Editing a minibinder against a heme NO-binding domain-containing protein

The target is a heme NO-binding domain-containing protein from Cytophagaceae.

Target sequence: MKGVLFTELLNMVEQRHGYELVDRILTTTNLTSGGIYTAVGTYPAAEMEALLQTLAAETGTSLPIWLNVFGHHLFGVFTRYYAHFLTGVSGTFDLLQQIEGYIHVEVRKLYPDAELPQFVTSRPEADTLEMLYRSERRLSDLACGLMEAAFAHYGEQASITRTPLNADESEVRFIIRQHRGV

Starting binder sequence: SERRRRNALLFAIILVLLQIARRILAGADDDDYDDSNGGSSTLMKLWVAFNVLADEIDDDEYAERIEELKEELEEIISEYDRKRRRRRRRRRRR

Predicted complex (target, then binder):
């Protein structure tokens, strides 16, 4: 997992709760890395999970909520540093349909070892996108946060319905329905 | 040719990005250095710009030099992040 995800998690925690909480989660979590992350380094994904679990325990806020909040934060990071990839993208549905064929290709050029989720998208209706999401990390709450932030970014209103396709939620079907104020 | 001139210009811009990154790291050596001025943010923007420009150079003559500069930029960012973490831990313990 790329170090920018770790440095941005810690930036988010500092912005919301201050550096004392950042230091506490780094010192109380058993981290193979020693808790020193660089944006361009590569670290075990299990350390991200451990940090998020510690963060949830320390704040009394559930892991699903922190994953959703982190998704919102990461979309802001994407618009701030990677805005070039959004050139010519007309909205969230357009963005989601380009993830596998374009955005993931460009992300792998920057981060060759990136562990990226798999998507299959379809448009059963003009206002509806179906996305089959597969990730070994079971990060569907993060994906929801990213999509919610994308709709906000484009000034769009939408509902997101998740249906887990297996017991461990590594495979999820999203039905995303856009509501242009009817 | 126009293509060769374009590639040379893009590579010159890459060298400028590296110089800016080197100055940011050098400025971060002071214990009183304050990252609130956006040094970390600027380094990440330089990283993205570097890779966009490097991808646009379509001449294999630059490939080895670009890879060497990429490795240097990665080390600059890593050292900056390590220094930032050490400074923040020291201030917290006061």
């Amino acid at each position: 997992m790329k170090g920018v995800l770790f440095t941005e998690l810690l930036n988010m925690v500092e912005q919301r709760h201050g550096y004392e909480l950042v230091d506490r989660i780094l010192t109380t979590t058993n981290l193979t890395s020693g808790g020193i992350y660089t944006a361009v380094g590569t670290y075990p994904a299990a350390e991200m999970e451990a940090l998020l679990q510690t963060l949830a325990a320390e704040t009394g806020t559930s892991l699903p909520i922190w994953l959703n909040v982190f998704g919102h934060h990461l979309f802001g990071v994407f618009t701030r540093y990677y805005a070039h990839f959004l050139t010519g993208v007309s909205g969230t549905f357009d963005l989601l349909q380009q993830i596998e064929g374009y955005i993931h290709v460009e992300v792998r050029k920057l981060y060759p070892d990136a562990e990226l989720p798999q998507f299959v998208t379809s448009r059963p209706e003009a206002d509806t996108l179906e996305m089959l999401y597969r990730s070994e990390r079971r990060l569907s709450d993060l994906a929801c946060g990213l999509m919610e932030a994308a709709f906000a970014h484009y000034g769009e209103q939408a509902s997101i319905t998740r249906t887990p396709l297996n017991a461990d939620e590594s495979e999820v079907r999203f039905i995303i329905r856009q509501h242009r104020g009817v | 040719s126009e293509r060769r001139r374009r590639n040379a210009l893009l590579f010159a811009i890459i060298l400028v990005l590296l110089q800016i990154a080197r100055r940011i790291l050098a400025g971060a050596d002071d214990d009183d250095y304050d990252d609130s001025n956006g040094g970390s943010s600027t380094l990440m923007k330089l990283w993205v710009a570097f890779n966009v420009l490097a991808d646009e150079i379509d001449d294999d003559e630059y490939a080895e030099r670009i890879e060497e500069l990429k490795e240097e930029l990665e080390e600059i960012i890593s050292e900056y992040d390590r220094k930032r973490r050490r400074r923040r831990r020291r201030r917290r313990r006061r």

All structures and outcomes here are predicted rather than measured, so real binding may differ.

1. The first mutant combines Glu74Asp and Arg85Ile in binder helix 3, where Glu74 touches target Val40 and Arg85 hydrogen-bonds to target Tyr19. Swapping them in is predicted to give a much stronger binder. Asp74 keeps its contact, Ile85 settles against target Ile36, and binder Trp47 now reaches target Leu110. Pairing two isoleucines plausibly buries hydrophobic surface, though neither edit is tested alone. This becomes the parent sequence.

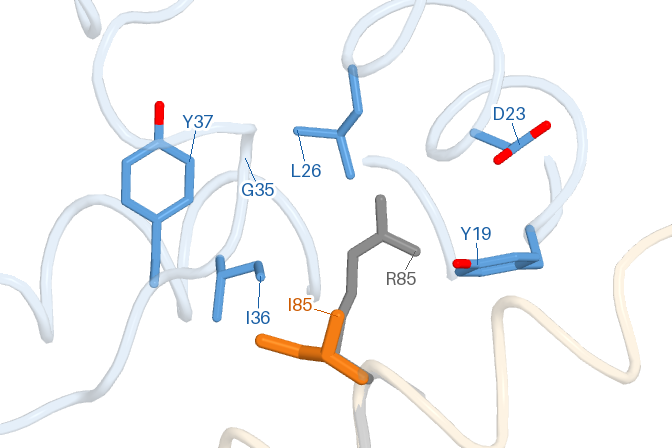
Arg85Ile, with the old side chain gray, the new one orange, and target residues including Tyr19 and Ile36 blue. Throughout, dashed lines are the polar contacts of just the one model drawn; the discussion ignores those that don't recur across predictions.

2. Next come Ser41Leu, Ile85Gly, Arg92His and Arg94His. Binder Ser41 hydrogen-bonds to target Tyr81, Ile85 touches target Ile36, Arg92 pairs with target Asp23, and Arg94 has no lasting partner. Relative to the parent sequence, the edits reduce predicted binding. Leu41 and His92 still reach the target, but Gly85 does not, making the lost isoleucine a reasonable suspect.

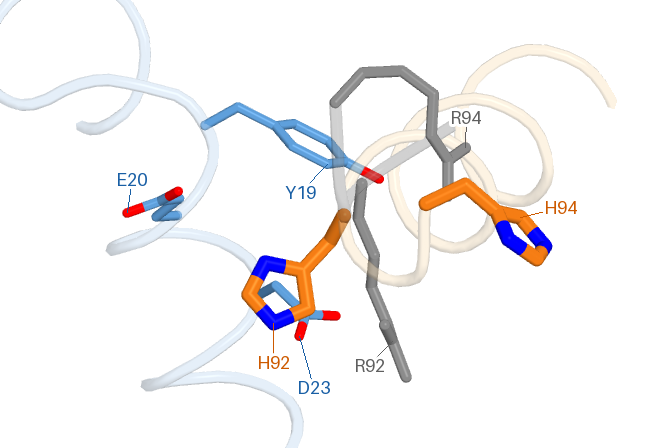
Arg92His and Arg94His, with target Tyr19, Glu20 and Asp23.

3. Val48Glu changes a helix 2 residue resting on target Tyr82, Asp74Ala and Ile77Val change two contacts with target Val40, and Arg84Glu changes one grazing target Asn11. The mutant is modelled as a severely compromised binder, with no reliable placement. Charge beside an aromatic ring and smaller side chains around Val40 could both contribute.

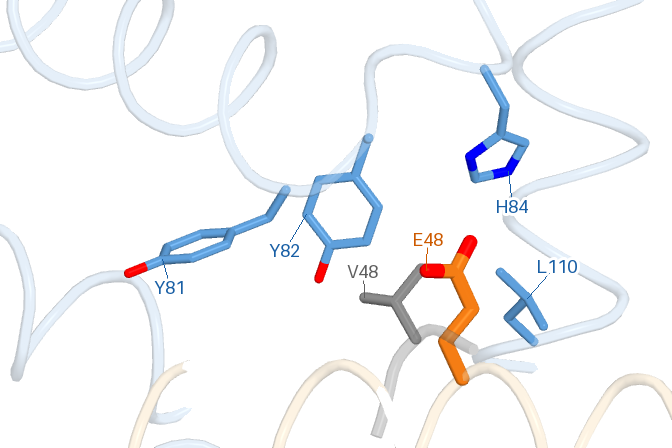
Val48Glu, with target Tyr81, Tyr82, His84 and Leu110.

4. Here Lys45Thr, Asp74Trp, Arg84Asn and Arg88Val are examined. The old residues respectively touch target Tyr81, touch target Val40, brush target Asn11, and form a salt bridge with target Glu14. Predicted binding is greatly diminished, and the model cannot settle on a complex. Losing the salt bridge or crowding Val40 might be responsible.

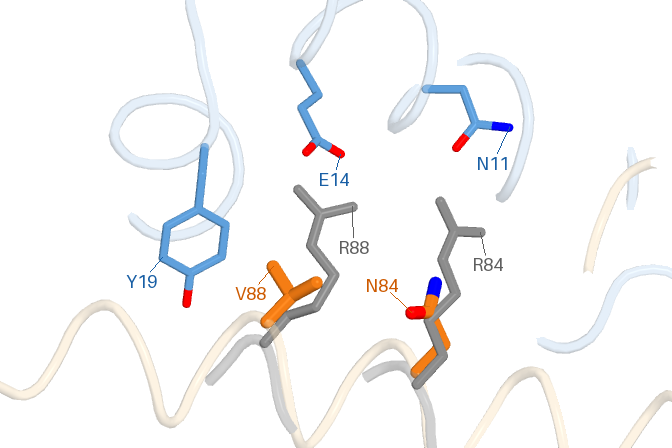
Arg88Val and Arg84Asn, with target Asn11, Glu14 and Tyr19.

5. Asp74Glu and Ile85Arg restore the starting residues facing target Val40 and Ile36, alongside Ser41His at target Tyr81 and Gly27Ala outside the interface. Together they are expected to leave the binder much weaker. Arg85 returns to target Tyr19, and binder Trp47 loses target Leu110. This supports the value of the first mutant's pair, although two other edits cloud the comparison.

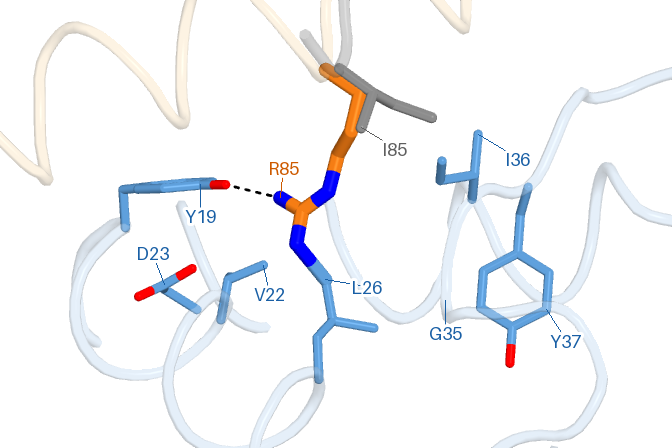
Ile85Arg, with target Tyr19, Leu26 and Ile36.

6. Arg89Gln and Arg92Met replace helix 3 arginines that bond to the backbone of target Gly34 and to target Asp23, respectively. They do essentially nothing to predicted binding, and the parent sequence stays. Gln89 has no stable partner, while Met92 lies against target Tyr19, Glu20 and Asp23. That packing may offset the lost polar bonds.

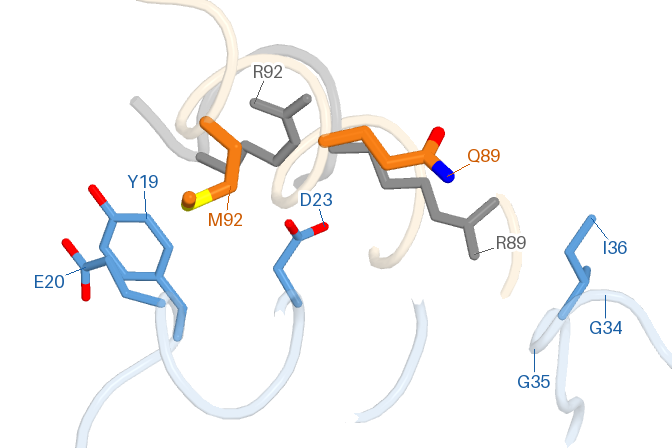
Arg92Met and Arg89Gln, with target Tyr19, Glu20, Asp23 and Gly34.

7. Arg92Lys alone changes the side chain paired with target Asp23. The mutant is modelled as equivalent to the parent sequence and is not kept. Lys92 preserves the salt bridge and also touches target Tyr19, so the two cations seem interchangeable here.

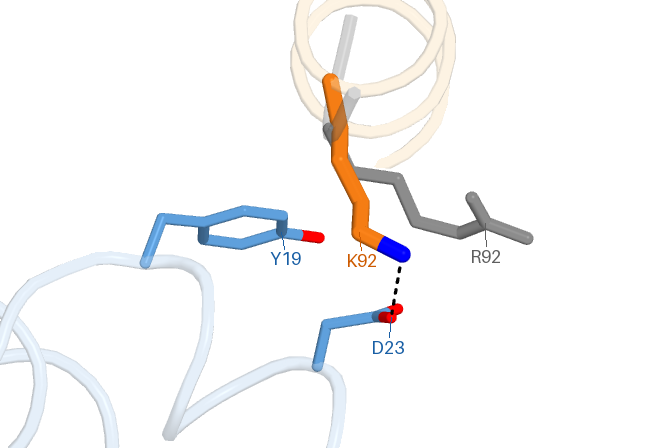
Arg92Lys, with target Tyr19 and Asp23.

8. Here Ser41Glu replaces the helix 2 serine that hydrogen-bonds to target Tyr81. Predicted binding is essentially unaffected, and the serine stays. Glu41 lies against Tyr81 and forms a salt bridge with target Arg80, perhaps just trading one polar interaction for another of similar worth.

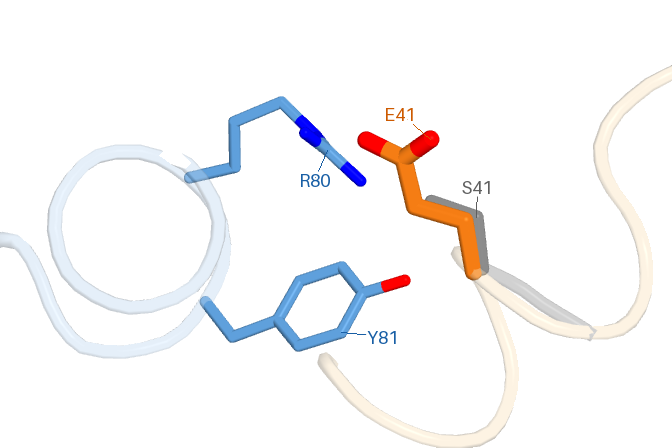
Ser41Glu, with target Arg80 and Tyr81.

9. Trp47Val shrinks a side chain spanning target Val40, Leu110 and Tyr111, while Asp81Tyr replaces one that touches target Thr38 and hydrogen-bonds to the backbone of target Ala39. Swapping both in is predicted to weaken binding sharply. No dependable complex emerges, possibly because a hydrophobic anchor and a polar one disappear together.

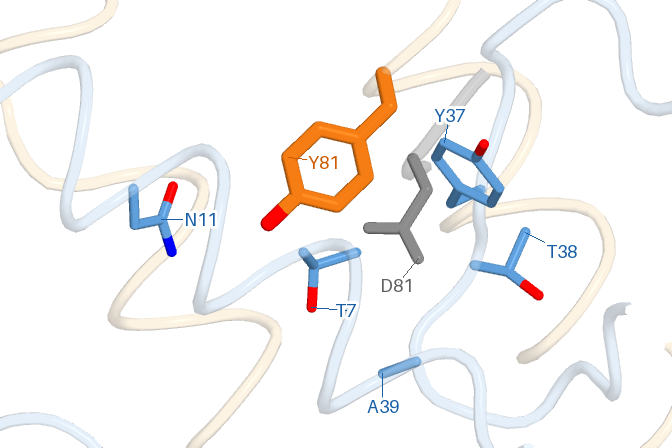
Asp81Tyr, with target Tyr37, Thr38 and Ala39.

10. Trp47Glu changes only the tryptophan lying on target Val40, Leu110 and Tyr111. Its computed effect is a large reduction in binding, again without a trustworthy placement. This isolates position 47: a small charged side chain probably cannot replace a broad ring on a hydrophobic patch.

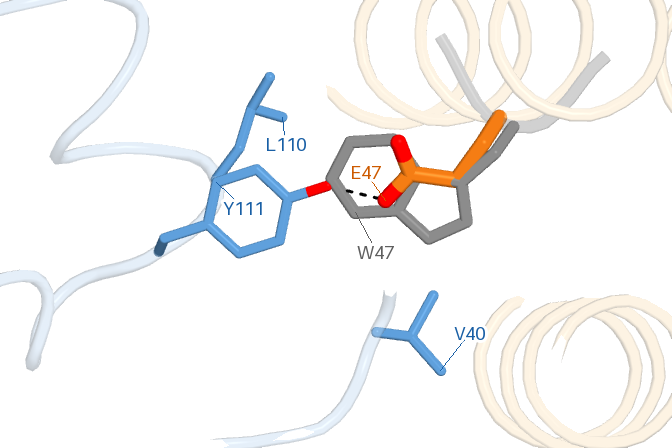
Trp47Glu, with target Val40, Leu110 and Tyr111.

11. Lys45Leu alters a helix 2 residue resting against target Tyr81. The mutant behaves in the model as a compromised binder. Leu45 still touches Tyr81, but binder Val52 loses target His84 and binder Arg89 loses target Gly34, while other contacts appear. These scattered changes offer no clear explanation.

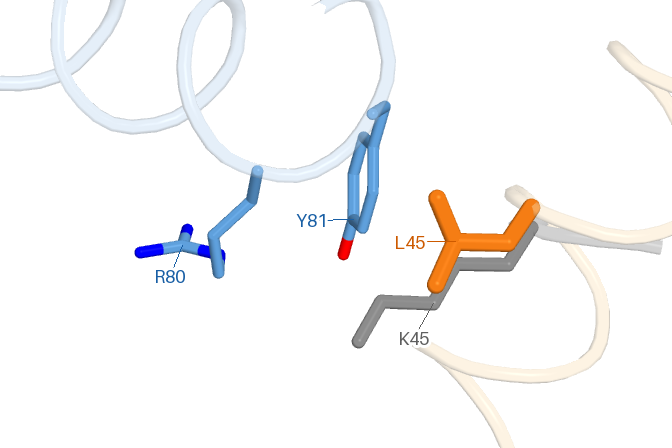
Lys45Leu, with target Arg80 and Tyr81.

12. Here Arg92Phe replaces the arginine paired with target Asp23. Predicted binding is enhanced. Phe92 lies across target Tyr19, Glu20 and Asp23, binder Arg93 takes over the salt bridge, and binder Arg82 meets target Ile36. The ring likely covers this helical surface well while its neighbor satisfies the charge. The edit joins the parent sequence.

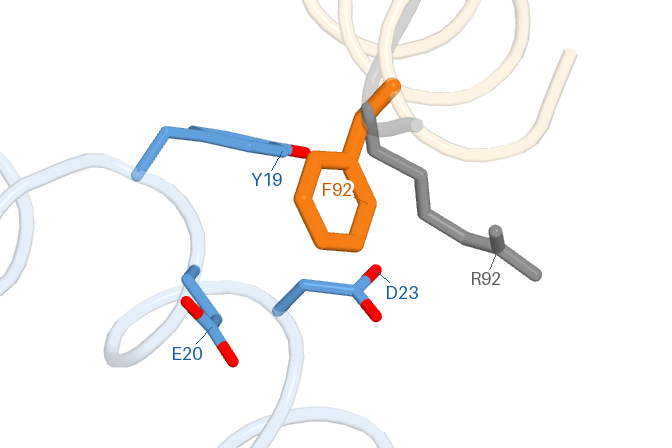
Arg92Phe, with target Tyr19, Glu20 and Asp23.

13. Met44Tyr changes a helix 2 residue between target Ala39 and Tyr81, and Asp74Leu changes a contact with target Val40. The swap is expected to leave a far weaker binder. Leu74 keeps its partner, but Tyr44 retains only Ala39, and binder Trp47 loses target Val40 and Tyr111. Added bulk from either edit may displace the tryptophan.

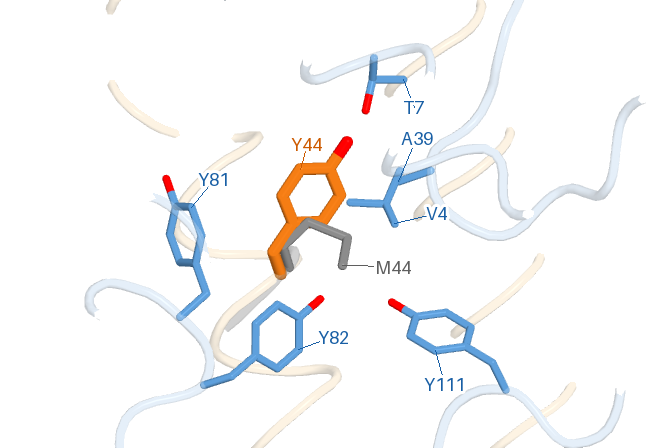
Met44Tyr, with target Ala39, Tyr81, Tyr82 and Tyr111.

14. Trp47Phe and Ile77Val alter residues on target Val40, Ser78Leu one on target Thr38, and Val52Thr one skimming target His84. Relative to the parent sequence, they cut predicted binding heavily. Phe47 touches target Val40 and Tyr111 but misses Leu110, and binder Asp74 loses its Val40 contact. Smaller side chains may cover this patch poorly, though no edit is isolated.

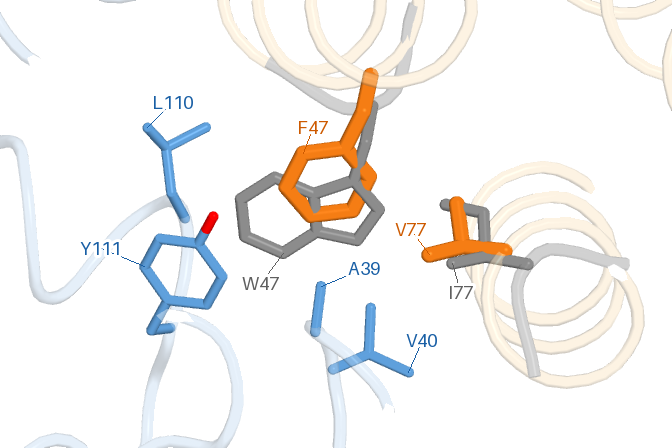
Trp47Phe and Ile77Val, with target Val40, Leu110 and Tyr111.

15. This mutant carries Leu15Gln, Lys45His, Asp55Asn and Arg93His. Binder Leu15 has no lasting target contact, Lys45 touches target Tyr81, and Asp55 and Arg93 form salt bridges with target Lys109 and Asp23. It is modelled as an improved binder and becomes the parent sequence. His45 stays on Tyr81, Asn55 hydrogen-bonds to the Lys109 backbone, and His93 hydrogen-bonds to Asp23. Ring contact at position 45 might help, but the credit cannot be divided.

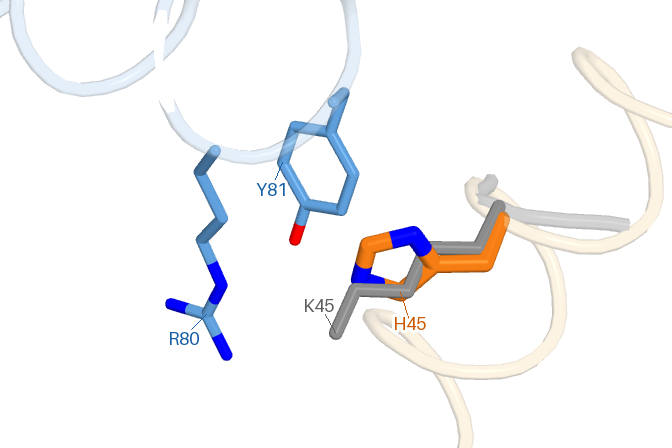
Lys45His, with target Arg80 and Tyr81.

16. Here Met44Leu, Asp81Gly, Ile85Thr and Arg89Ile are examined. Binder Met44 touches target Tyr81, and the other three line the target loop from Gly34 to Ala39. Computed binding is sharply diminished. Leu44 keeps Tyr81 and Thr85 keeps target Ile36, but both hydrogen bonds to the loop backbone vanish. That loss probably hurts, and glycine may also destabilize helix 3.

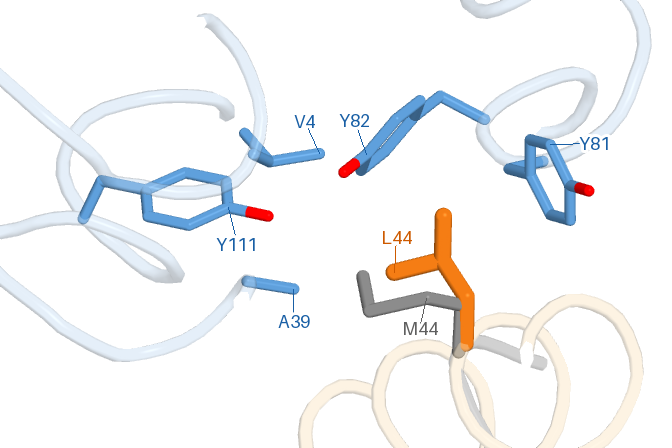
Met44Leu, with target Ala39, Tyr81 and Tyr82.

17. Asp31Met changes a binder loop residue with no regular target contact, and Val52Thr changes one that only grazes target His84 and Leu110. Swapping them in is predicted to leave an equally good binder, and neither is kept. The contacts are unchanged, suggesting both positions are peripheral.

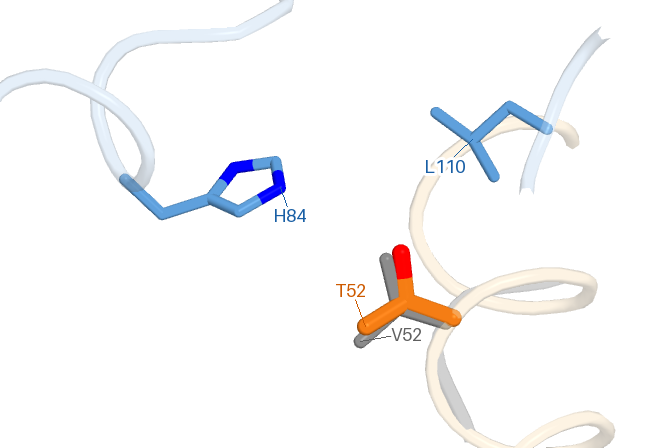
Val52Thr, with target His84 and Leu110.

18. Ser41Trp replaces a serine now hydrogen-bonded to target Arg80 and Tyr81, and Ile85Phe replaces the isoleucine on target Ile36 and Tyr37. The pair reduces predicted binding. Trp41 touches both partners without hydrogen bonds, Phe85 shifts to target Gly35 and Ile36, and binder Arg82 and Arg89 lose their loop contacts. Either ring may be too bulky.

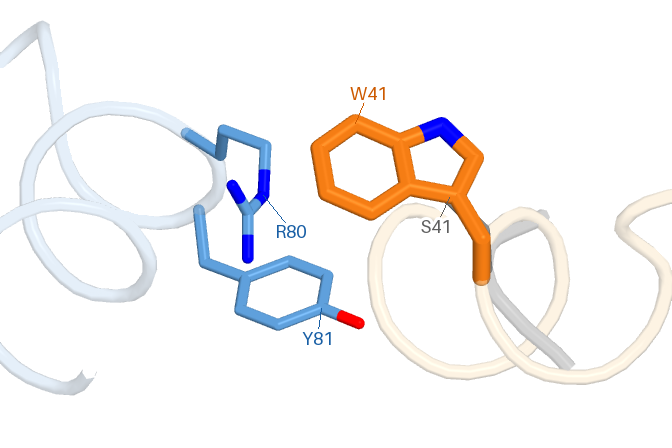
Ser41Trp, with target Arg80 and Tyr81.

The best design is mutant 15, which has a confidently modelled interface and is predicted to bind far better than the start. It carries Leu15Gln, Lys45His, Asp55Asn, Glu74Asp, Arg85Ile, Arg92Phe and Arg93His.

Final binder sequence: SERRRRNALLFAIIQVLLQIARRILAGADDDDYDDSNGGSSTLMHLWVAFNVLANEIDDDEYAERIEELKEELDEIISEYDRKRIRRRRRRFHR

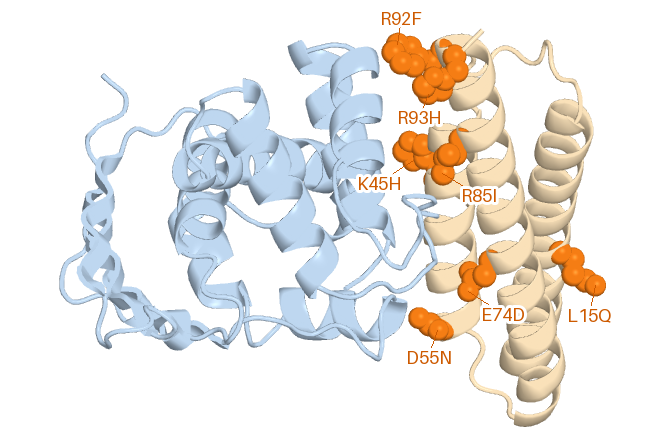
The final complex, with the target pale blue, the binder pale orange, and side chains that differ from the start as orange spheres.

On binder helix 2, the predictions favor a broad aromatic side chain, Trp47, over target Val40, Leu110 and Tyr111, with binder Met44, His45 and Val48 against target Tyr81 and Tyr82. Position 41 accepts serine or glutamate. Single edits argue against glutamate at 47 and leucine at 45.

On helix 3, they favor phenylalanine at 92 against target Tyr19, Glu20 and Asp23, the only gain traced to one edit. Combined edits suggest, less firmly, keeping Ile85 on target Ile36, Asp74 and Ile77 on target Val40, Asp81 bonded to the backbone of target Ala39, and Arg88 paired with target Glu14. They also caution against glycine at 81 or 85 and extra bulk at 44 or 74. Overall, this target appears to reward well-fitted hydrophobic contacts and backbone hydrogen bonds more than additional salt bridges.